The surface this nanobody covers belongs to a bacterial G/U mismatch-specific DNA glycosylase. It is made mostly of a short helix and the loops around it, where exposed leucines lie beside charged side chains and accessible backbone.

Here is the target: MSGATEGLEDILAEGLSVIFCGINPGLLAKAQGHHFAGRGNRFWRTLHLAGFTAQPVSPENDRSILGYHCGLTTVVARPTARADQLTAQEFEAVAVEFEQKIARYAPRHVAFLGKVAYAGLSGQKVIEWGLQPRTFGGAAAWVLPNPSGRNLAFTLEQLVAAYRQLHRAAR

And here is the starting binder: EVQLVESGGGLVQAGGSLRLSCVASGITGGLNFAAWYRQPPGNERDWVATIAGTKTYYADSVKGRFTVSRDNAKNTLYLQMNSLEPEDTATYYCWDSDRRIWGQGTLVTVSS

In silico complex, binder last:
């Protein structure tokens, strides 16, 4: 359980279809107290266009994602301006507890939003996008592109296509 | 087939109360993940409240005034609406997350 002052509050319930695992909070998201609240972040729009939510979700209503059988957490609690400011040691330090948390909630799927967090948690150096060969905490594990507007490697259309693969598998 | 039917809407004076019901037919296992939304006239559908397992969550505009609950023996989701204000006027919709279906809606009109 992260401290109340450092990270974002998790949005979780037992038995969810998907838990989306962000790398860590952005500074604006932490300041507002809502997941993926940063300007230019494409998470909420991507989820809607991929079919997870019936309507676009505003970040201030991030808790409404539970009504779509989906939850939200972050792998590392420390907020940063950019995810590349995190160290490999920070991921390694939380790996056991994070996997235990996923096991406690027992979702069908867990989705890591970027290769960096999954690499740090799993110890793997080469990671393919999409469904992973091993489970994580008993859940089917996915690695999807980071939805941040800073991620110039993926257009919105490409993000939607990647997230839709998970949506199809979850339904 | 599975259907959700809302009821309990109507005309009410500001400050009054209404209780909405959403009855799910054709299901087993109850309404474990479900929500209320509302669509004010001429506007988009807005989230109101969610029940997810044992937990409930509310939009800021309704906290303290609205309560979501369910009775799985009756396959029914409820929304108790107290201290109603004219801005609560909307068509209210039930959403079943497990089955990804909407109800038909029930109109609530709050007059001054």

Every structure and every effect on binding that I describe is computed, with nothing measured at the bench. I number each chain sequentially, without an antibody numbering scheme.

At the outset, the binder's CDR2 loop lies over the target's Arg63 and Leu66, CDR3 meets Gly67, Tyr68 and His69, and CDR1 reaches Ala13 and Leu16. The framework touches the target too.

## Trial 1: F33A

We begin in CDR1, where Phe33 rests against the target's Ala13, Leu16 and His69, and F33A removes its ring. In terms of predicted binding, this is a step backward from the starting design. No reliable pose emerges, but a methyl group probably leaves this largely nonpolar patch uncovered.

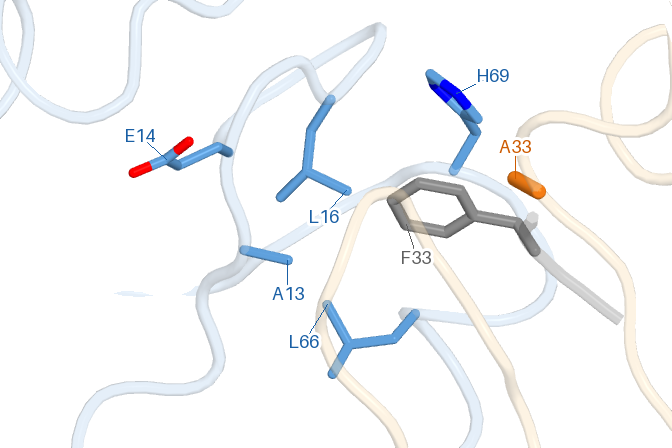
F33A is shown with the old side chain in gray, the new one in orange, and target residues including Ala13, Leu16 and His69 in blue. Only one of the repeated predictions is pictured each time, with dashes for its possible hydrogen bonds; the text counts only contacts that most of the models share.

## Trial 2: F33Y

F33Y keeps the ring that touches those residues and adds a hydroxyl. The F33Y form is predicted to grip the target less tightly. Its placement is uncertain, though I suspect a polar tip is costly to bury near the target's Leu16.

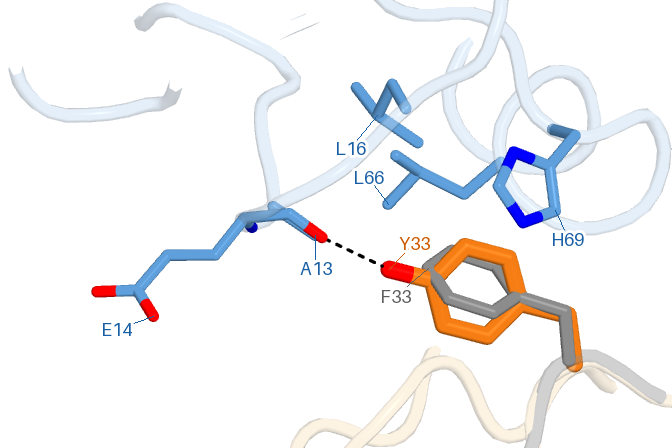
F33Y appears beside the target's Ala13, Leu16 and His69.

## Trial 3: Y57K

In CDR2, Tyr57 lies against the target's Arg63 and Leu66, and Y57K makes it a lysine. My note on Y57K: predicted binding goes down. Without a trustworthy pose, I can only infer that a positive charge is unwelcome beside that arginine.

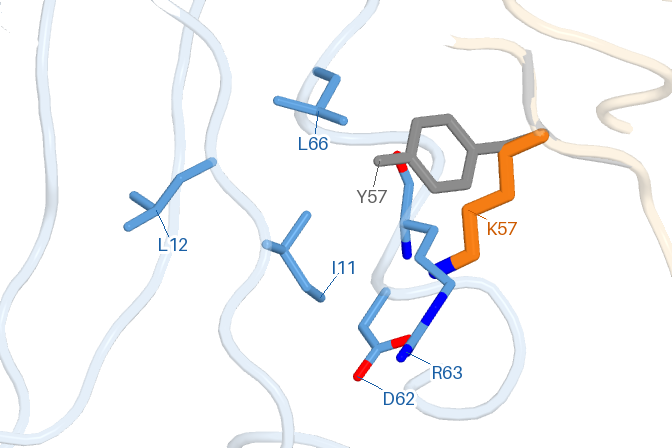
Y57K is laid onto the earlier pose near the target's Arg63 and Leu66.

## Trial 4: D98E

Asp98 in CDR3 hydrogen bonds to the target's His69, and D98E lengthens it by a carbon. The way I see it, D98E is a loss for modelled binding. The new contacts are unclear, but since the charge is unchanged, reach may be what matters.

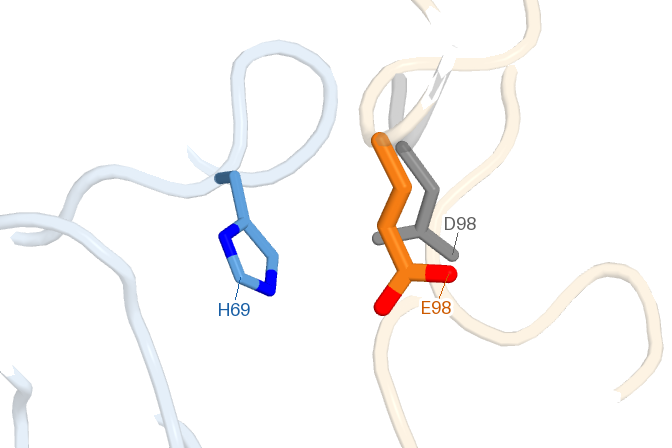
D98E is shown with the target's His69.

## Trial 5: A52V, S97A, D98T

A52V enlarges a CDR2 residue touching the target's Leu66. In CDR3, S97A removes a hydroxyl bonded to the backbone of the target's Gly67 and His69, while D98T replaces the acid bonded to that histidine. After these substitutions, the binder is expected to hold on more loosely than the current lead, still our starting design. There is no dependable pose, and I cannot divide the blame.

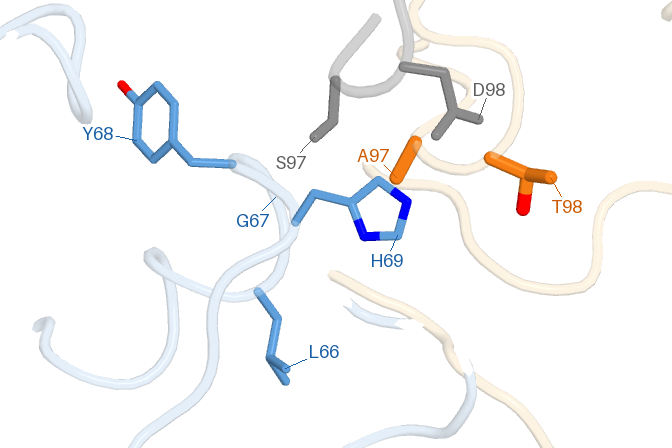
S97A and D98T appear with the target's Gly67, Tyr68 and His69.

## Trial 6: K55R, Y57T, S97Q

K55R changes a CDR2 lysine that grazes the target's Leu12, Y57T takes the ring off the target's Arg63 and Leu66, and S97Q lengthens the backbone-binding serine. For computed binding, the combination is a step back. The pose is unresolved, so lost packing and crowding are only guesses.

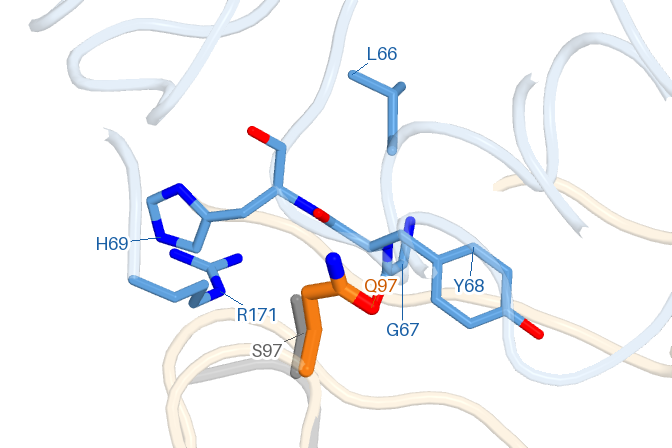
S97Q is overlaid on the earlier pose beside the target's Gly67, Tyr68 and His69.

## Trial 7: R100K

Arg100 in CDR3 hydrogen bonds to the backbone of the target's Gly51 and sits near its like-charged Arg171. The R100K form grips less tightly in the prediction. I have no firm pose, but lysine plausibly keeps the repulsion while giving up arginine's hydrogen-bonding reach.

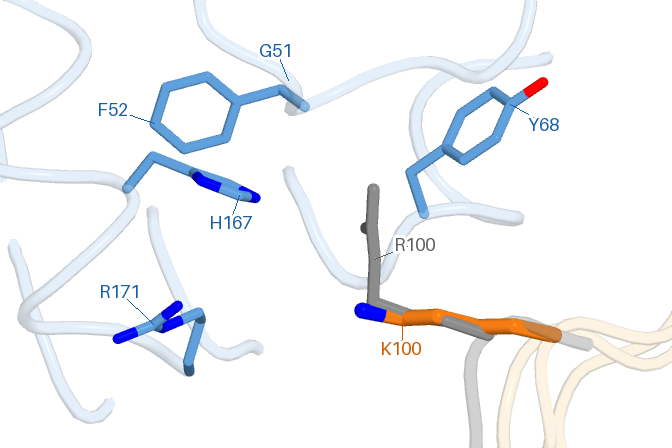
R100K is shown near the target's Gly51 and Arg171.

## Trial 8: A59G

Ala59 in CDR2 makes no lasting contact with the target, and A59G deletes its methyl group. My note on A59G: predicted binding goes up. Gly59 makes no lasting contact either, so the contacts don't explain the gain. This variant becomes the current lead.

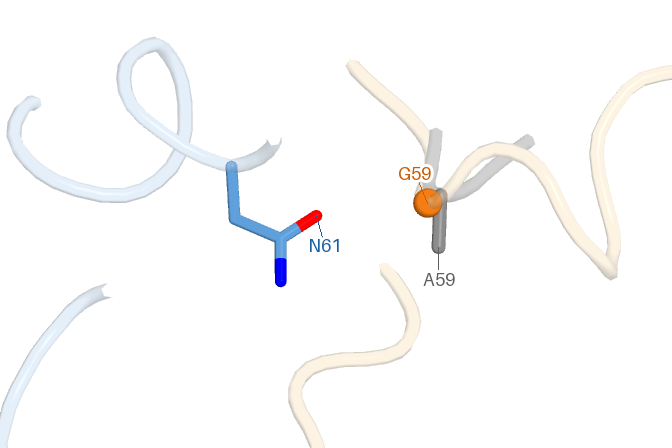
A59G appears with the target's Asn61.

## Trial 9: G53N

Gly53, also in CDR2, has no regular partner on the target, and G53N gives it an amide side chain. As I read the prediction, G53N is a non-event for binding. Asn53 does hydrogen bond to the backbone of the target's Glu14, but that may only repay the cost of displacing water. The current lead keeps its glycine.

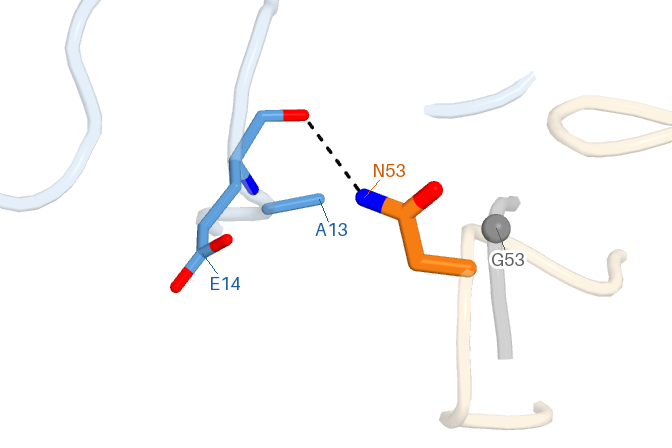
G53N is shown beside the target's Ala13 and Glu14.

## Trial 10: T50V, Y57N, S97N

T50V and Y57N alter CDR2 residues lying on the target's Leu66, the latter also on its Arg63, and S97N replaces the serine bonded to the target backbone. After these changes, the binder is predicted to hold on far more loosely than the current lead. No convincing pose results, and disturbed packing around that leucine is just one possible cause.

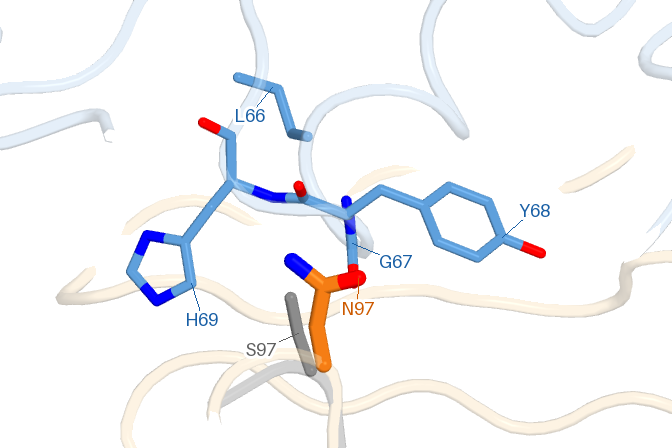
S97N is laid onto the earlier pose by the target's Gly67, Tyr68 and His69.

## Trial 11: T50S, A52Y, K55V

T50S shrinks one neighbor of the target's Leu66, A52Y greatly enlarges another, and K55V replaces the lysine brushing its Leu12. In terms of modelled binding, this is a large step backward. Tyrosine may not fit where alanine does, but the pose is unreliable and the substitutions come together.

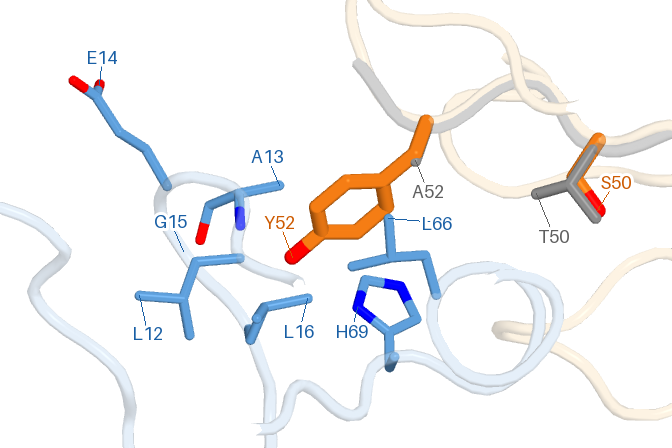
A52Y and T50S are overlaid on the earlier pose near the target's Leu12, Leu16 and Leu66.

## Trial 12: F33H

F33H puts an imidazole where Phe33 meets the target's Ala13, Leu16 and His69. This form is expected to grip far less tightly. It has no settled pose, but together with F33Y it suggests that polar rings suit this patch poorly.

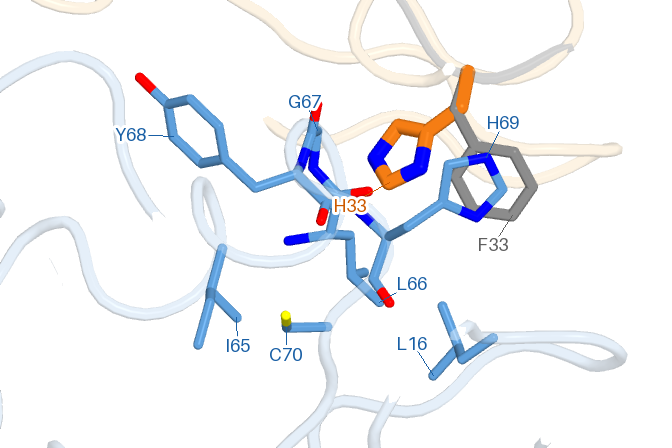
F33H is placed on the earlier pose beside the target's Leu16, Leu66 and His69.

## Trial 13: F33L

F33L offers the same patch a branched aliphatic side chain in place of the ring. My note on F33L: computed binding goes up sharply, giving us a new current lead.

The binder shifts, and Leu33 nestles against the target's Ala13 and Leu66. The binder's Ser97 gains a hydrogen bond to that Leu66's backbone, while its Ala52 leaves the same leucine. Its Tyr37 and Trp95 lose, respectively, a hydrogen bond and packing with the target's Tyr68. I infer that a sizeable, fully nonpolar side chain matters more here than aromaticity.

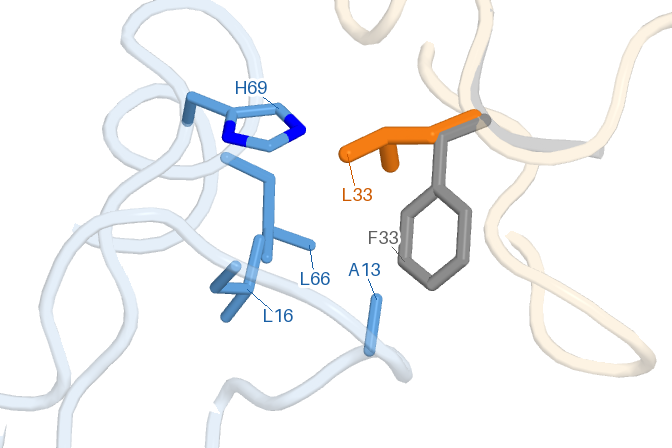
F33L is shown with the old binder laid onto the new pose, near the target's Ala13, Leu16 and Leu66.

## Trial 14: L33F, Y57E, S97A

L33F reverts the leucine touching the target's Ala13 and Leu66. Y57E puts an acid where tyrosine covers its Arg63 and Leu66, and S97A removes the hydroxyl now bonded to its Leu66 and Gly67 backbone. The way I see it, this set is a gain for predicted binding, and all three carry forward.

The pose moves again. Phe33 meets the target's Leu16 and His69, Glu57 forms a salt bridge with its Arg63, and Ala97 only skims the surface. The binder's Tyr37 and Ala52 recover their contacts, and Lys55 bonds to the target's Leu12 backbone. Charge pairing is an attractive explanation, given Y57K, but it is not isolated here.

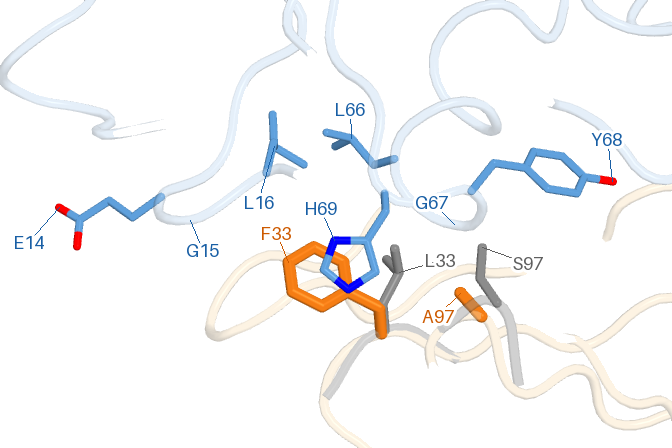
L33F and S97A appear with the old binder laid onto the new pose, beside the target's Leu16, Gly67, Tyr68 and His69.

## Trial 15: F33Y, E57Y, A97S

F33Y adds a hydroxyl to the ring on the target's Leu16 and His69, E57Y replaces the salt-bridging acid, and A97S turns the lightly touching alanine back into serine. After these substitutions, the modelled hold is far looser than the current lead's. No pose is credible, but losing the charge pair and repeating the polar ring may both contribute.

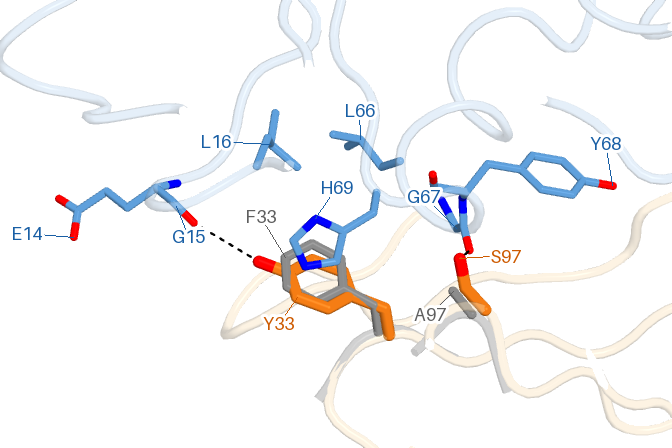
F33Y and A97S are shown with the target's Leu16, Gly67 and His69.

## Trial 16: G53N, K55R, W95T

G53N revisits the partnerless glycine, and K55R replaces the lysine that bonds to the target's Leu12 backbone and leans on its Leu66. W95T shrinks a CDR3 tryptophan that bonds to the target's Gly67 backbone and rests on its Tyr68. In terms of predicted binding, this is an improvement, and it becomes the current lead.

Asn53 bonds to the target's Glu14 backbone. Arg55 keeps the lysine's contacts and adds the target's Asp10 backbone, while Thr95 makes no persistent contact. The target's Arg63 gains a backbone hydrogen bond with the binder's Tyr58 and a salt bridge with its Asp60, although the binder's Lys63 brings a like charge close. Better anchoring around CDR2 may outweigh the lost tryptophan, but no single substitution can claim the credit.

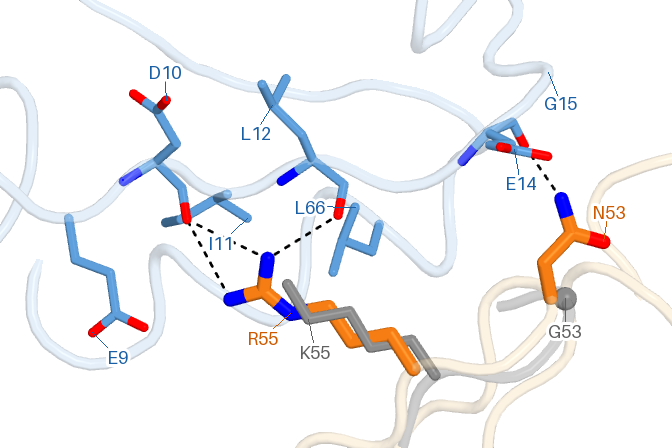
K55R and G53N appear beside the target's Asp10, Leu12, Glu14 and Leu66.

## Trial 17: F33G, N53K, A97L

F33G strips the ring from the target's Leu16 and His69, N53K replaces the amide bonded to its Glu14, and A97L enlarges an alanine now nestled against its Tyr68 and His69. This form is predicted to grip less tightly, so the current lead stands.

In a shifted pose, Gly33 hardly reaches the target, Lys53 finds no stable partner, and Leu97 lies on the target's Gly67 and Tyr68. The binder's Tyr37 switches from the target's Tyr68 to Gln55, which loses its bond with the binder's Arg45. On the target's Leu66, the binder's Glu57 takes over from Thr50. The missing ring probably contributes, as F33A suggests.

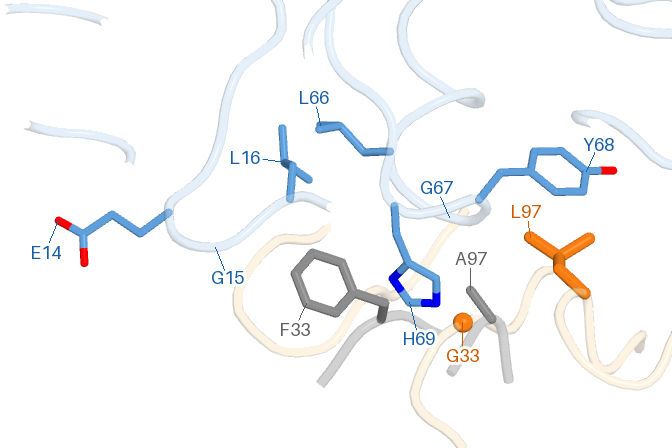
F33G and A97L are shown with the target's Leu16, Gly67, Tyr68 and His69.

## What this surface asks for

The best design comes from trial 16 and carries G53N, K55R, Y57E, A59G, W95T and S97A. It is predicted to bind far better than the start, with a confidently modelled interface.

Its sequence is: EVQLVESGGGLVQAGGSLRLSCVASGITGGLNFAAWYRQPPGNERDWVATIANTRTEYGDSVKGRFTVSRDNAKNTLYLQMNSLEPEDTATYYCTDADRRIWGQGTLVTVSS

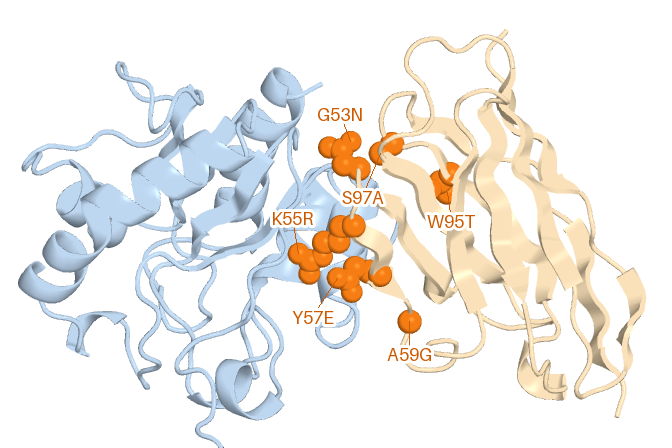
The whole final complex shows the target in pale blue and the binder in pale orange, with side chains that differ from the start as orange spheres.

The predictions favor a substantial nonpolar side chain, phenylalanine or leucine, at binder position 33. They favor acids facing the target's Arg63, supplied by Glu57 and Asp60, and retain the compact Thr50 and Ala52 over its Leu66. Hydrogen-bond donors at binder positions 53 and 55 and a small residue at 97 also appear suitable, though that evidence comes from combined substitutions. The binder's Asp98 and Arg100 beat their closest chemical relatives, Gly59 helps for reasons unseen, and framework Tyr37, Arg45, Trp47 and Trp102 round out the interface.

What the predictions discourage in the binder is a tiny or polar residue at 33, a positive charge at 57 and, less certainly, added bulk at 52 or 97.